# Fitting a minibinder to a ribosomal subunit interface protein

The target is a bacterial ribosomal subunit interface protein, or possibly one domain of it. Its binding site spans a strand, neighbouring loops and a helical surface rich in charged side chains.

Target sequence: MQIIIKGLKGFNVYKETESYILKKFQKFEKMVKEPAILELTLAHTHASKQTIDKVIHLTFTMPGLKKSEHLEEISIHFEESVDLLQERFENFLRRSKEKRIESARHPKKYYTAKRLEEEAGEI

Starting minibinder, 67 residues: SERAYRRARLEVQRLMYERGYKRLSAREITRARERNGDRLPELYERIAEGLRAGTLSEADVRRIIAQ

In silico complex, binder last:
Amino acid sequence: MQIIIKGLKGFNVYKETESYILKKFQKFEKMVKEPAILELTLAHTHASKQTIDKVIHLTFTMPGLKKSEHLEEISIHFEESVDLLQERFENFLRRSKEKRIESARHPKKYYTAKRLEEEAGEI
Amino acid sequence: SERAYRRARLEVQRLMYERGYKRLSAREITRARERNGDRLPELYERIAEGLRAGTLSEADVRRIIAQ
Repeated sequence: MQIIIKGLKGFNVYKETESYILKKFQKFEKMVKEPAILELTLAHTHASKQTIDKVIHLTFTMPGLKKSEHLEEISIHFEESVDLLQERFENFLRRSKEKRIESARHPKKYYTAKRLEEEAGEI
Repeated sequence: SERAYRRARLEVQRLMYERGYKRLSAREITRARERNGDRLPELYERIAEGLRAGTLSEADVRRIIAQ
């Protein structure tokens, strides 16, 4: 899995934050279908003149997804946003795996659509 | 709404930090959502009010979200 970490509009991502992201997302390398791309975009957002919130937007693609997955978390420290994103991304990957297994066990939707197309084309 | 939930949660985390309390971990946040469901944004709003008023301790906050 390719992991891309960047700051919005050139915001500088500290090396410690980058290392923390890589450490927290390494376990998913064996749970994804290659080629897979995980992109985390880090940004500041202002709640007030004196308060800066830490936002991370996660974008994920792999073979078999119709659309890229988008997750966003916000906290007072980037590491907290990372921890929350890790929990949500893990849940996303588990649900995606369960959906693929269920489709393989019960392929009636595929057979029904294909059968209808074949019947319509023969008329 | 999901955005409203995240904002209410963020406000609680900010108030905990300002009070010198240990903020809620990602695990505590996840379990609180599983336990409280749709009630959670309102629960966080009430916790934030209590923290602003100075009527809730760190232990009070954790007890409330664990119910």

All structures and binding effects here are computed, not measured. Each candidate makes substitutions in the binder and is compared with the incumbent, the best design so far.

## The first helix and the target's strand

What does R to M at position 9 do?

Prediction: binding is weaker. The binder's R9 forms a salt bridge with the target's E73, which neutral methionine cannot replace. The candidate has no reliable pose, and the starting design stays.

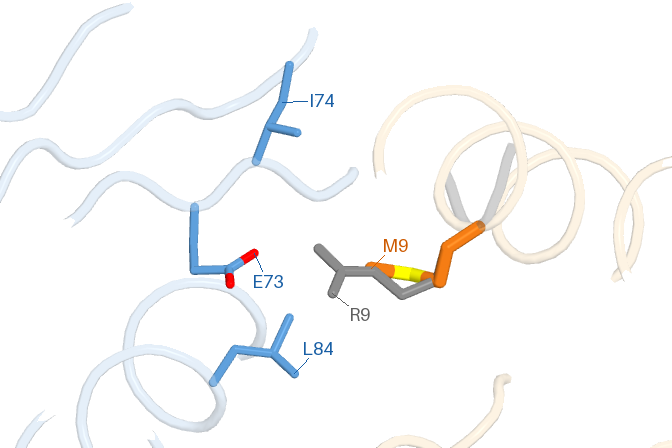
R to M at position 9, overlaid on the earlier pose near E73, I74 and L84, with the old side chain gray, the new one orange and target residues blue. These views use one predicted model apiece and draw its polar contacts as dashes; only those that persist from model to model count as bonds in the text.

How does L to Q at position 10 fare?

Prediction: binding is much stronger. Leucine lies against the target's D53, I74 and S75; glutamine rests on I52 and I76 as the pose shifts. The binder's R9 gains hydrogen bonds to S75 and the I74 backbone. Its R6 reaches I74 and escapes the like charge of R88, while its R23 loses a hydrogen bond to H77.

The benefit probably comes from this reseating more than from glutamine's own contacts. This candidate becomes the incumbent.

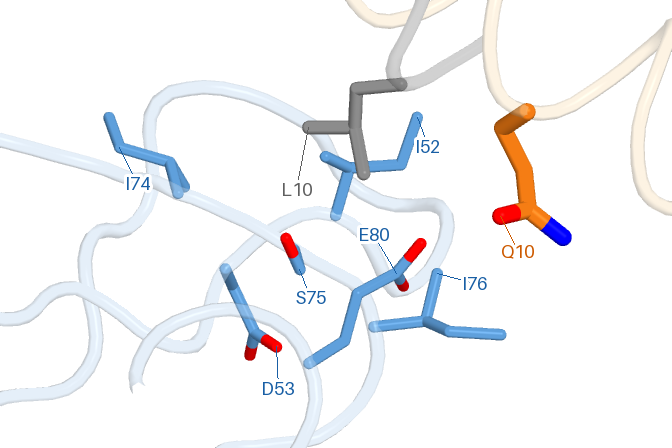
L to Q at position 10, with target residues I52, D53, I74, S75 and I76.

## The loop, the second helix and the target's helical face

What about A to D at position 26, in the second helix?

Prediction: binding is much weaker, with no dependable pose. Alanine nestles against the target's D83 and L84. Aspartate would probably crowd that spot and bring negative charge beside D83.

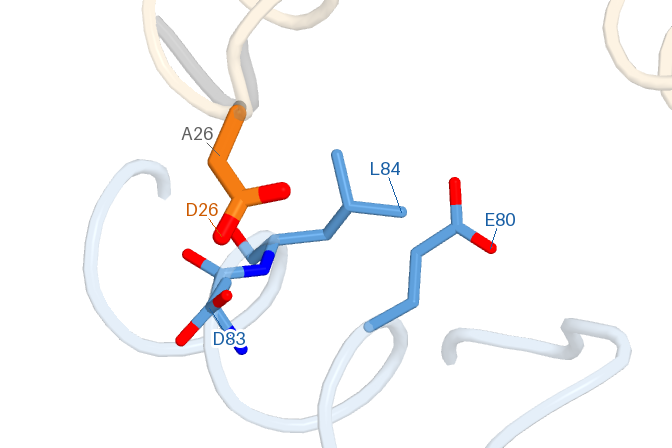
A to D at position 26, overlaid on the earlier pose near E80, D83 and L84.

And T to H at position 30, one turn along?

Prediction: far weaker binding. Threonine sits against the target's E87, and histidine yields no trustworthy placement. Its ring may fit poorly where the compact side chain lies.

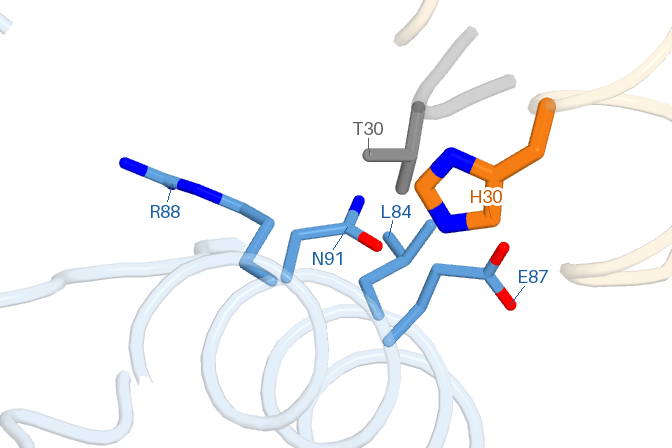
T to H at position 30, with target residues L84, E87, R88 and N91.

What follows from R to Y at position 23, in the loop?

Prediction: binding weakens sharply and the pose becomes uncertain. In the incumbent, R23 only grazes the target's E80, too little contact to explain the loss. Positive charge near this acidic patch may still matter.

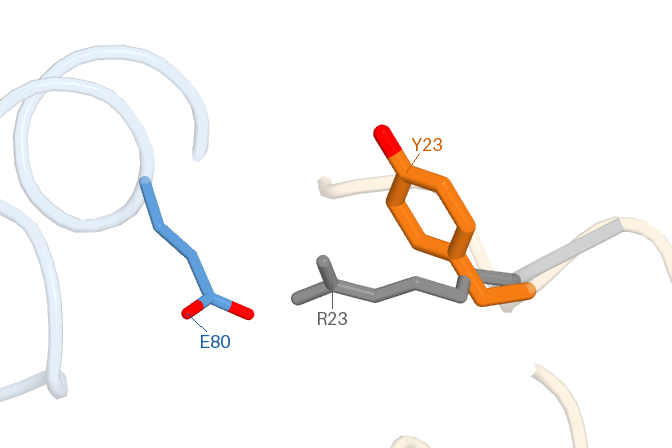
R to Y at position 23, overlaid on the earlier pose near E80.

## Across the strand and helix

What happens with R to S at position 9 plus A to V at position 26?

Prediction: the pair binds much more weakly, without a settled pose. Serine is too short to reproduce arginine's links to the target's E73, I74 and S75, and valine adds bulk against D83 and L84. Either could be responsible.

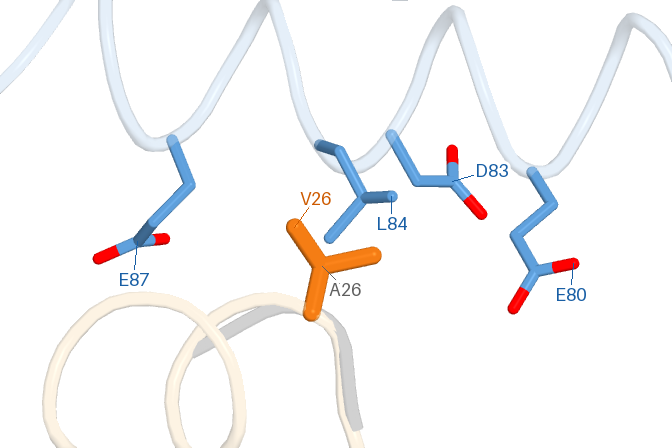
A to V at position 26, overlaid on the earlier pose near E80, D83, L84 and E87.

How about R to L at position 6 with T to W at position 30?

Prediction: binding is far weaker. The binder's R6 lies along the target's I52 and I74, a greasy surface that might seem to suit leucine, while tryptophan greatly enlarges the side chain facing E87. No clear pose emerges, and the two effects cannot be separated.

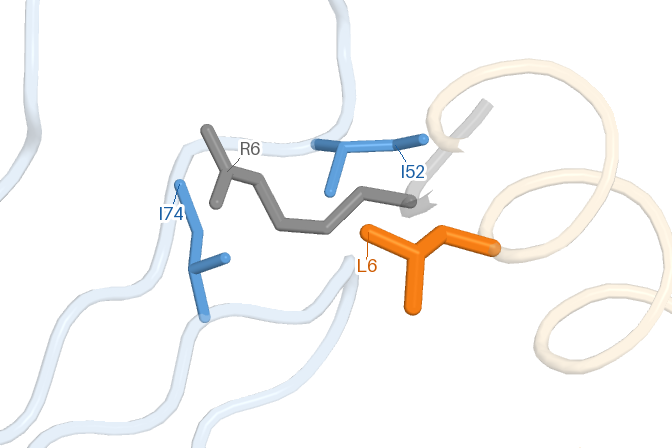
R to L at position 6, with target residues I52 and I74.

Where does A to E at position 26 lead?

Prediction: to much weaker binding, with no credible docking. Glutamate reaches farther than aspartate but carries the same charge toward the target's D83. The snug contact with D83 and L84 seems to favor a very small, neutral residue.

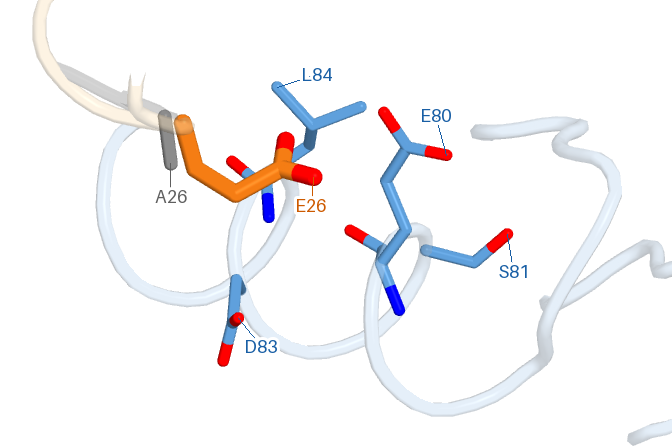
A to E at position 26, overlaid on the earlier pose near E80, S81, D83 and L84.

What does R to F at position 33, in the second helix, change?

Prediction: binding drops steeply. R33 pairs with the target's E73 but also sits near the positive R88. Phenylalanine removes both attraction and repulsion and leaves the pose unresolved, suggesting that the salt bridge matters more.

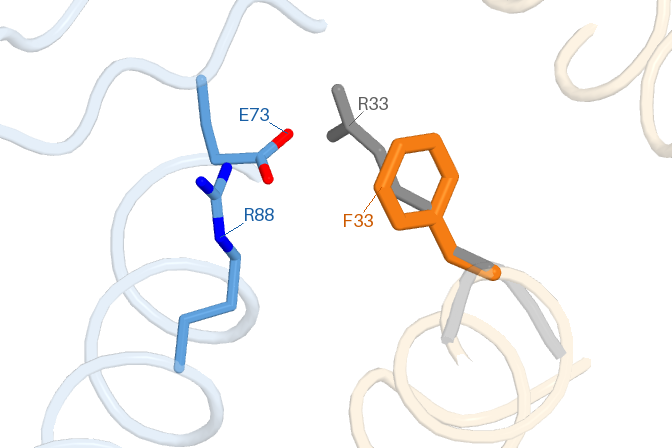
R to F at position 33, overlaid on the earlier pose near E73 and R88.

And R to V at position 27?

Prediction: much weaker binding. Arginine both leans on the target's E87 and forms a salt bridge with it. Valine has neither the reach nor the charge, which may be why no convincing pose remains.

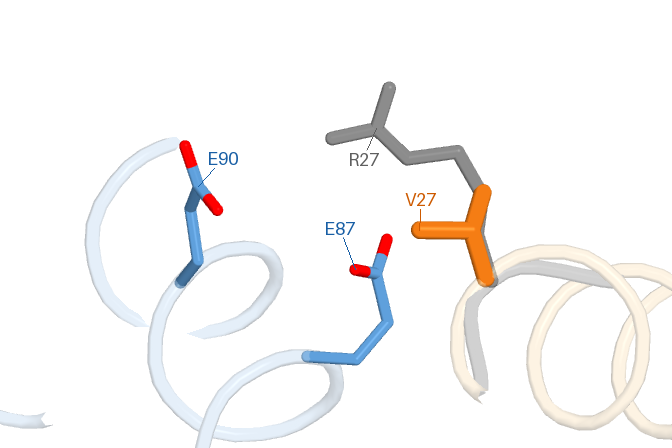
R to V at position 27, overlaid on the earlier pose near E87 and E90.

## The target's loop and charged surface

How does R to P at position 7 turn out?

Prediction: binding is far weaker, and the binder's placement is unclear. R7 merely brushes the target's I52, so little contact is at stake. More likely, proline distorts the first helix, since it lacks the backbone hydrogen a helix relies on.

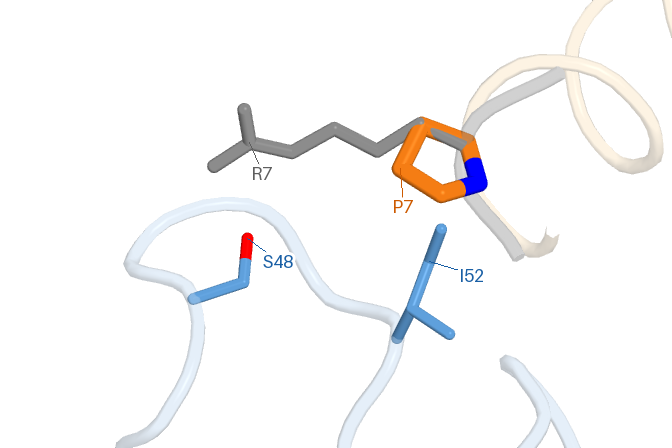
R to P at position 7, overlaid on the earlier pose near S48 and I52.

What is the effect of I to Q at position 29?

Prediction: a large weakening, with no reliable pose. Isoleucine makes a hydrophobic contact with the target's L84. A polar amide is probably a poor cover for that leucine.

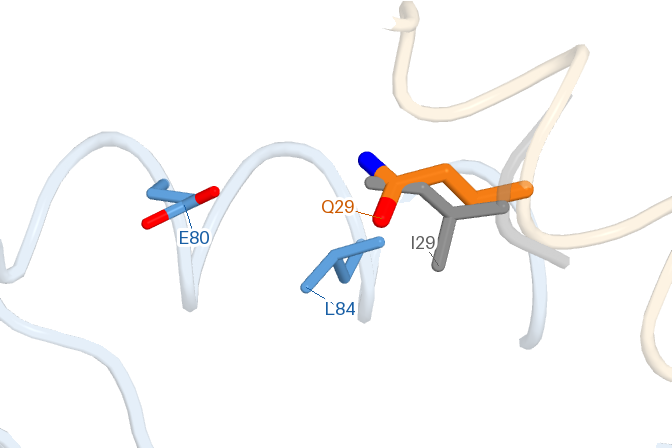
I to Q at position 29, with target residues E80 and L84.

What about R to P at position 23?

Prediction: binding is much weaker and the docking uncertain. Like tyrosine, proline removes the positive charge near the target's E80, and it may also constrain the loop. Arginine's faint contact alone does not account for the result.

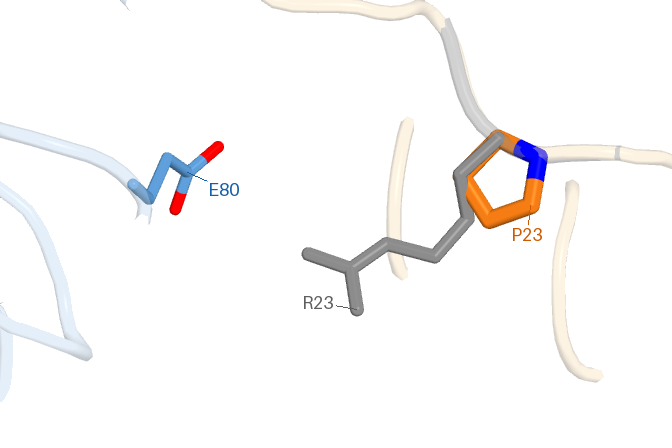
R to P at position 23, overlaid on the earlier pose near E80.

How does R to K at position 27 compare?

Prediction: far weaker binding, with no firm pose. Lysine keeps the positive charge, so charge alone seems insufficient. Arginine's longer reach and flat, hydrogen-bonding tip may be what suit the target's E87.

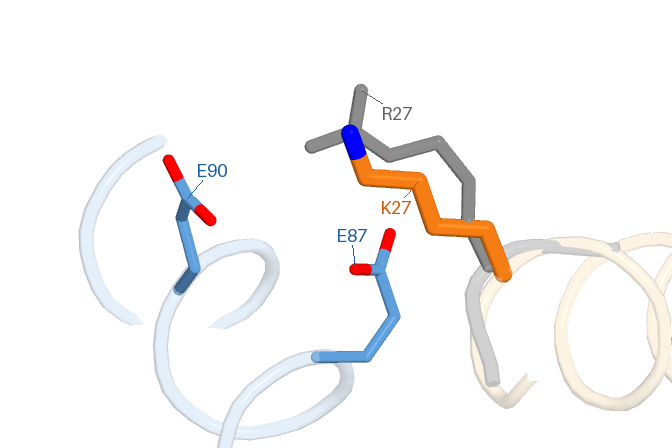
R to K at position 27, with target residues E87 and E90.

And R to A at position 33?

Prediction: binding weakens greatly and no dependable pose appears. Small alanine shares the fate of bulky phenylalanine, which points to the lost salt bridge with the target's E73 more than to size.

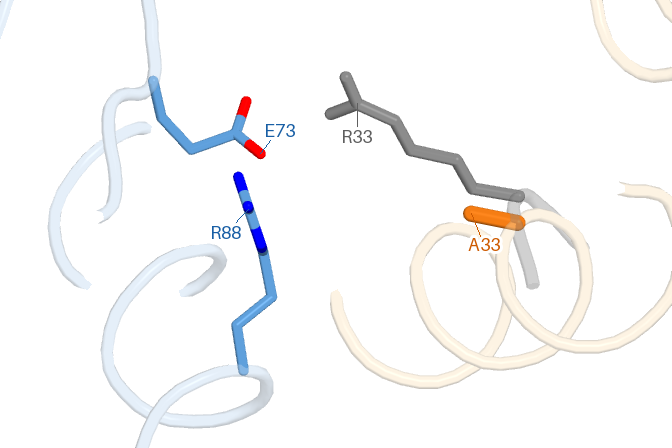
R to A at position 33, with target residues E73 and R88.

## The ends of the interface

What comes of R to Q at position 7?

Prediction: binding is stronger. Glutamine keeps the light touch on the target's I52 and also skims Q50, while the binder's T30 gains contact with R88. Unlike proline, glutamine suits a helix, but these modest changes do not fully explain the gain. The candidate takes over as incumbent.

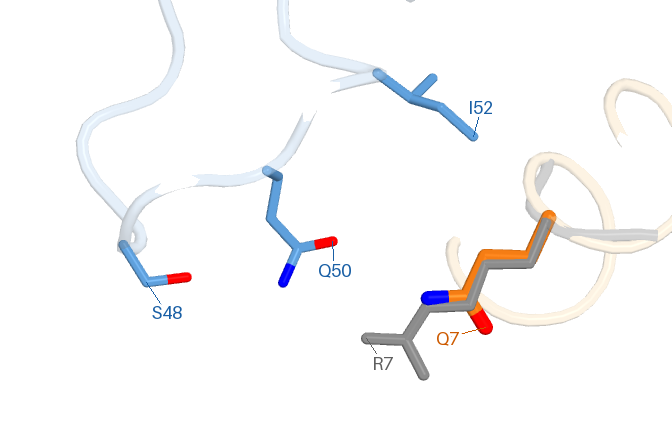
R to Q at position 7, with target residues S48, Q50 and I52.

What about R to F at position 3 together with Y to F at position 44, in the third helix?

Prediction: stronger binding. R3 only just reaches the target's A47, Y44 has no lasting target contact, and neither phenylalanine makes one. The binder's R9 does gain contact with L84. The effect may be indirect, and neither substitution can be credited alone. Both carry forward into the new incumbent.

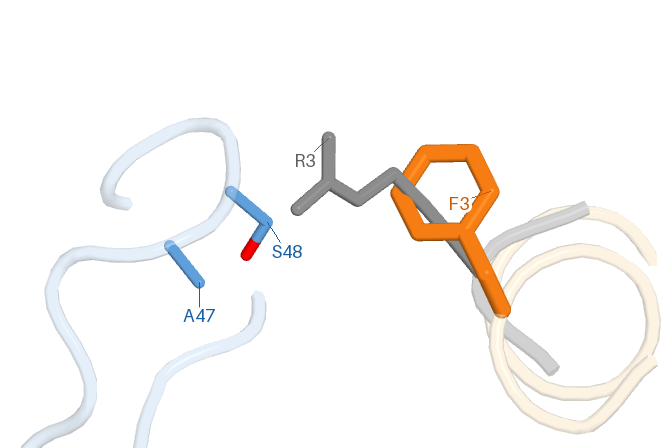
R to F at position 3, with target residues A47 and S48.

## The helical face and the target's loops

What does R to I at position 27 give?

Prediction: much weaker binding, with the pose in doubt. Isoleucine offers bulk but no salt bridge to the target's E87. Alongside valine and lysine, it suggests that arginine's shape and charge both count.

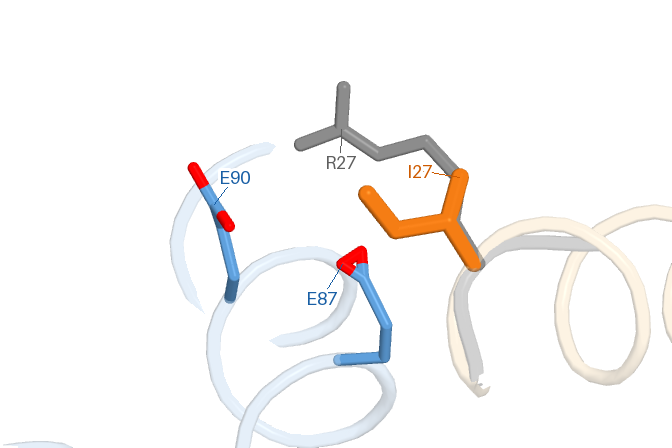
R to I at position 27, overlaid on the earlier pose near E87 and E90.

How do Q to L at position 10 and T to A at position 30 fare together?

Prediction: binding is far weaker, and no trustworthy pose results. Leucine displaces the glutamine resting on the target's I52 and I76, while alanine trims the side chain touching E87 and R88. The earlier comparison at position 10 makes leucine a suspect, but alanine may contribute too.

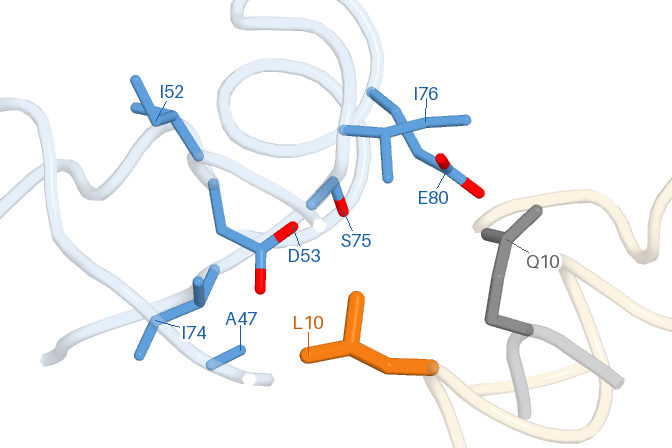
Q to L at position 10, with target residues I52, D53, I74, S75 and I76.

## What this target wants

The best design carries F3, Q7, Q10 and F44. Its predicted binding is much stronger than the starting design's, and its interface is modelled with confidence.

Final sequence: SEFAYRQARQEVQRLMYERGYKRLSAREITRARERNGDRLPELFERIAEGLRAGTLSEADVRRIIAQ

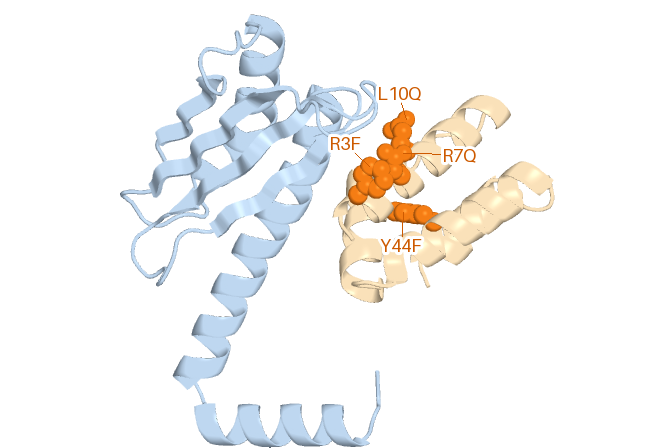
The final complex, with the target pale blue, the binder pale orange and side chains that differ from the start as orange spheres.

The predictions favor arginines facing the target's acids: binder R9 and R33 at E73, R27 at E87, and R23 at E80, a salt bridge in the final model. R9 also hydrogen bonds to the strand. The binder's E34 meets N91 and R95, though no candidate tests it.

Among these charges, the models favor small A26 against D83 and L84, hydrophobic I29 on L84, and compact T30 against E87 and R88. In the first helix, R6 lies on I52 and I74, glutamine is preferred to leucine at position 10, and glutamine to arginine at position 7.

The predictions argue against acids at position 26, histidine at 30, a polar amide at 29, proline at 7 or 23, and replacing the arginines that face acids, even with lysine at 27.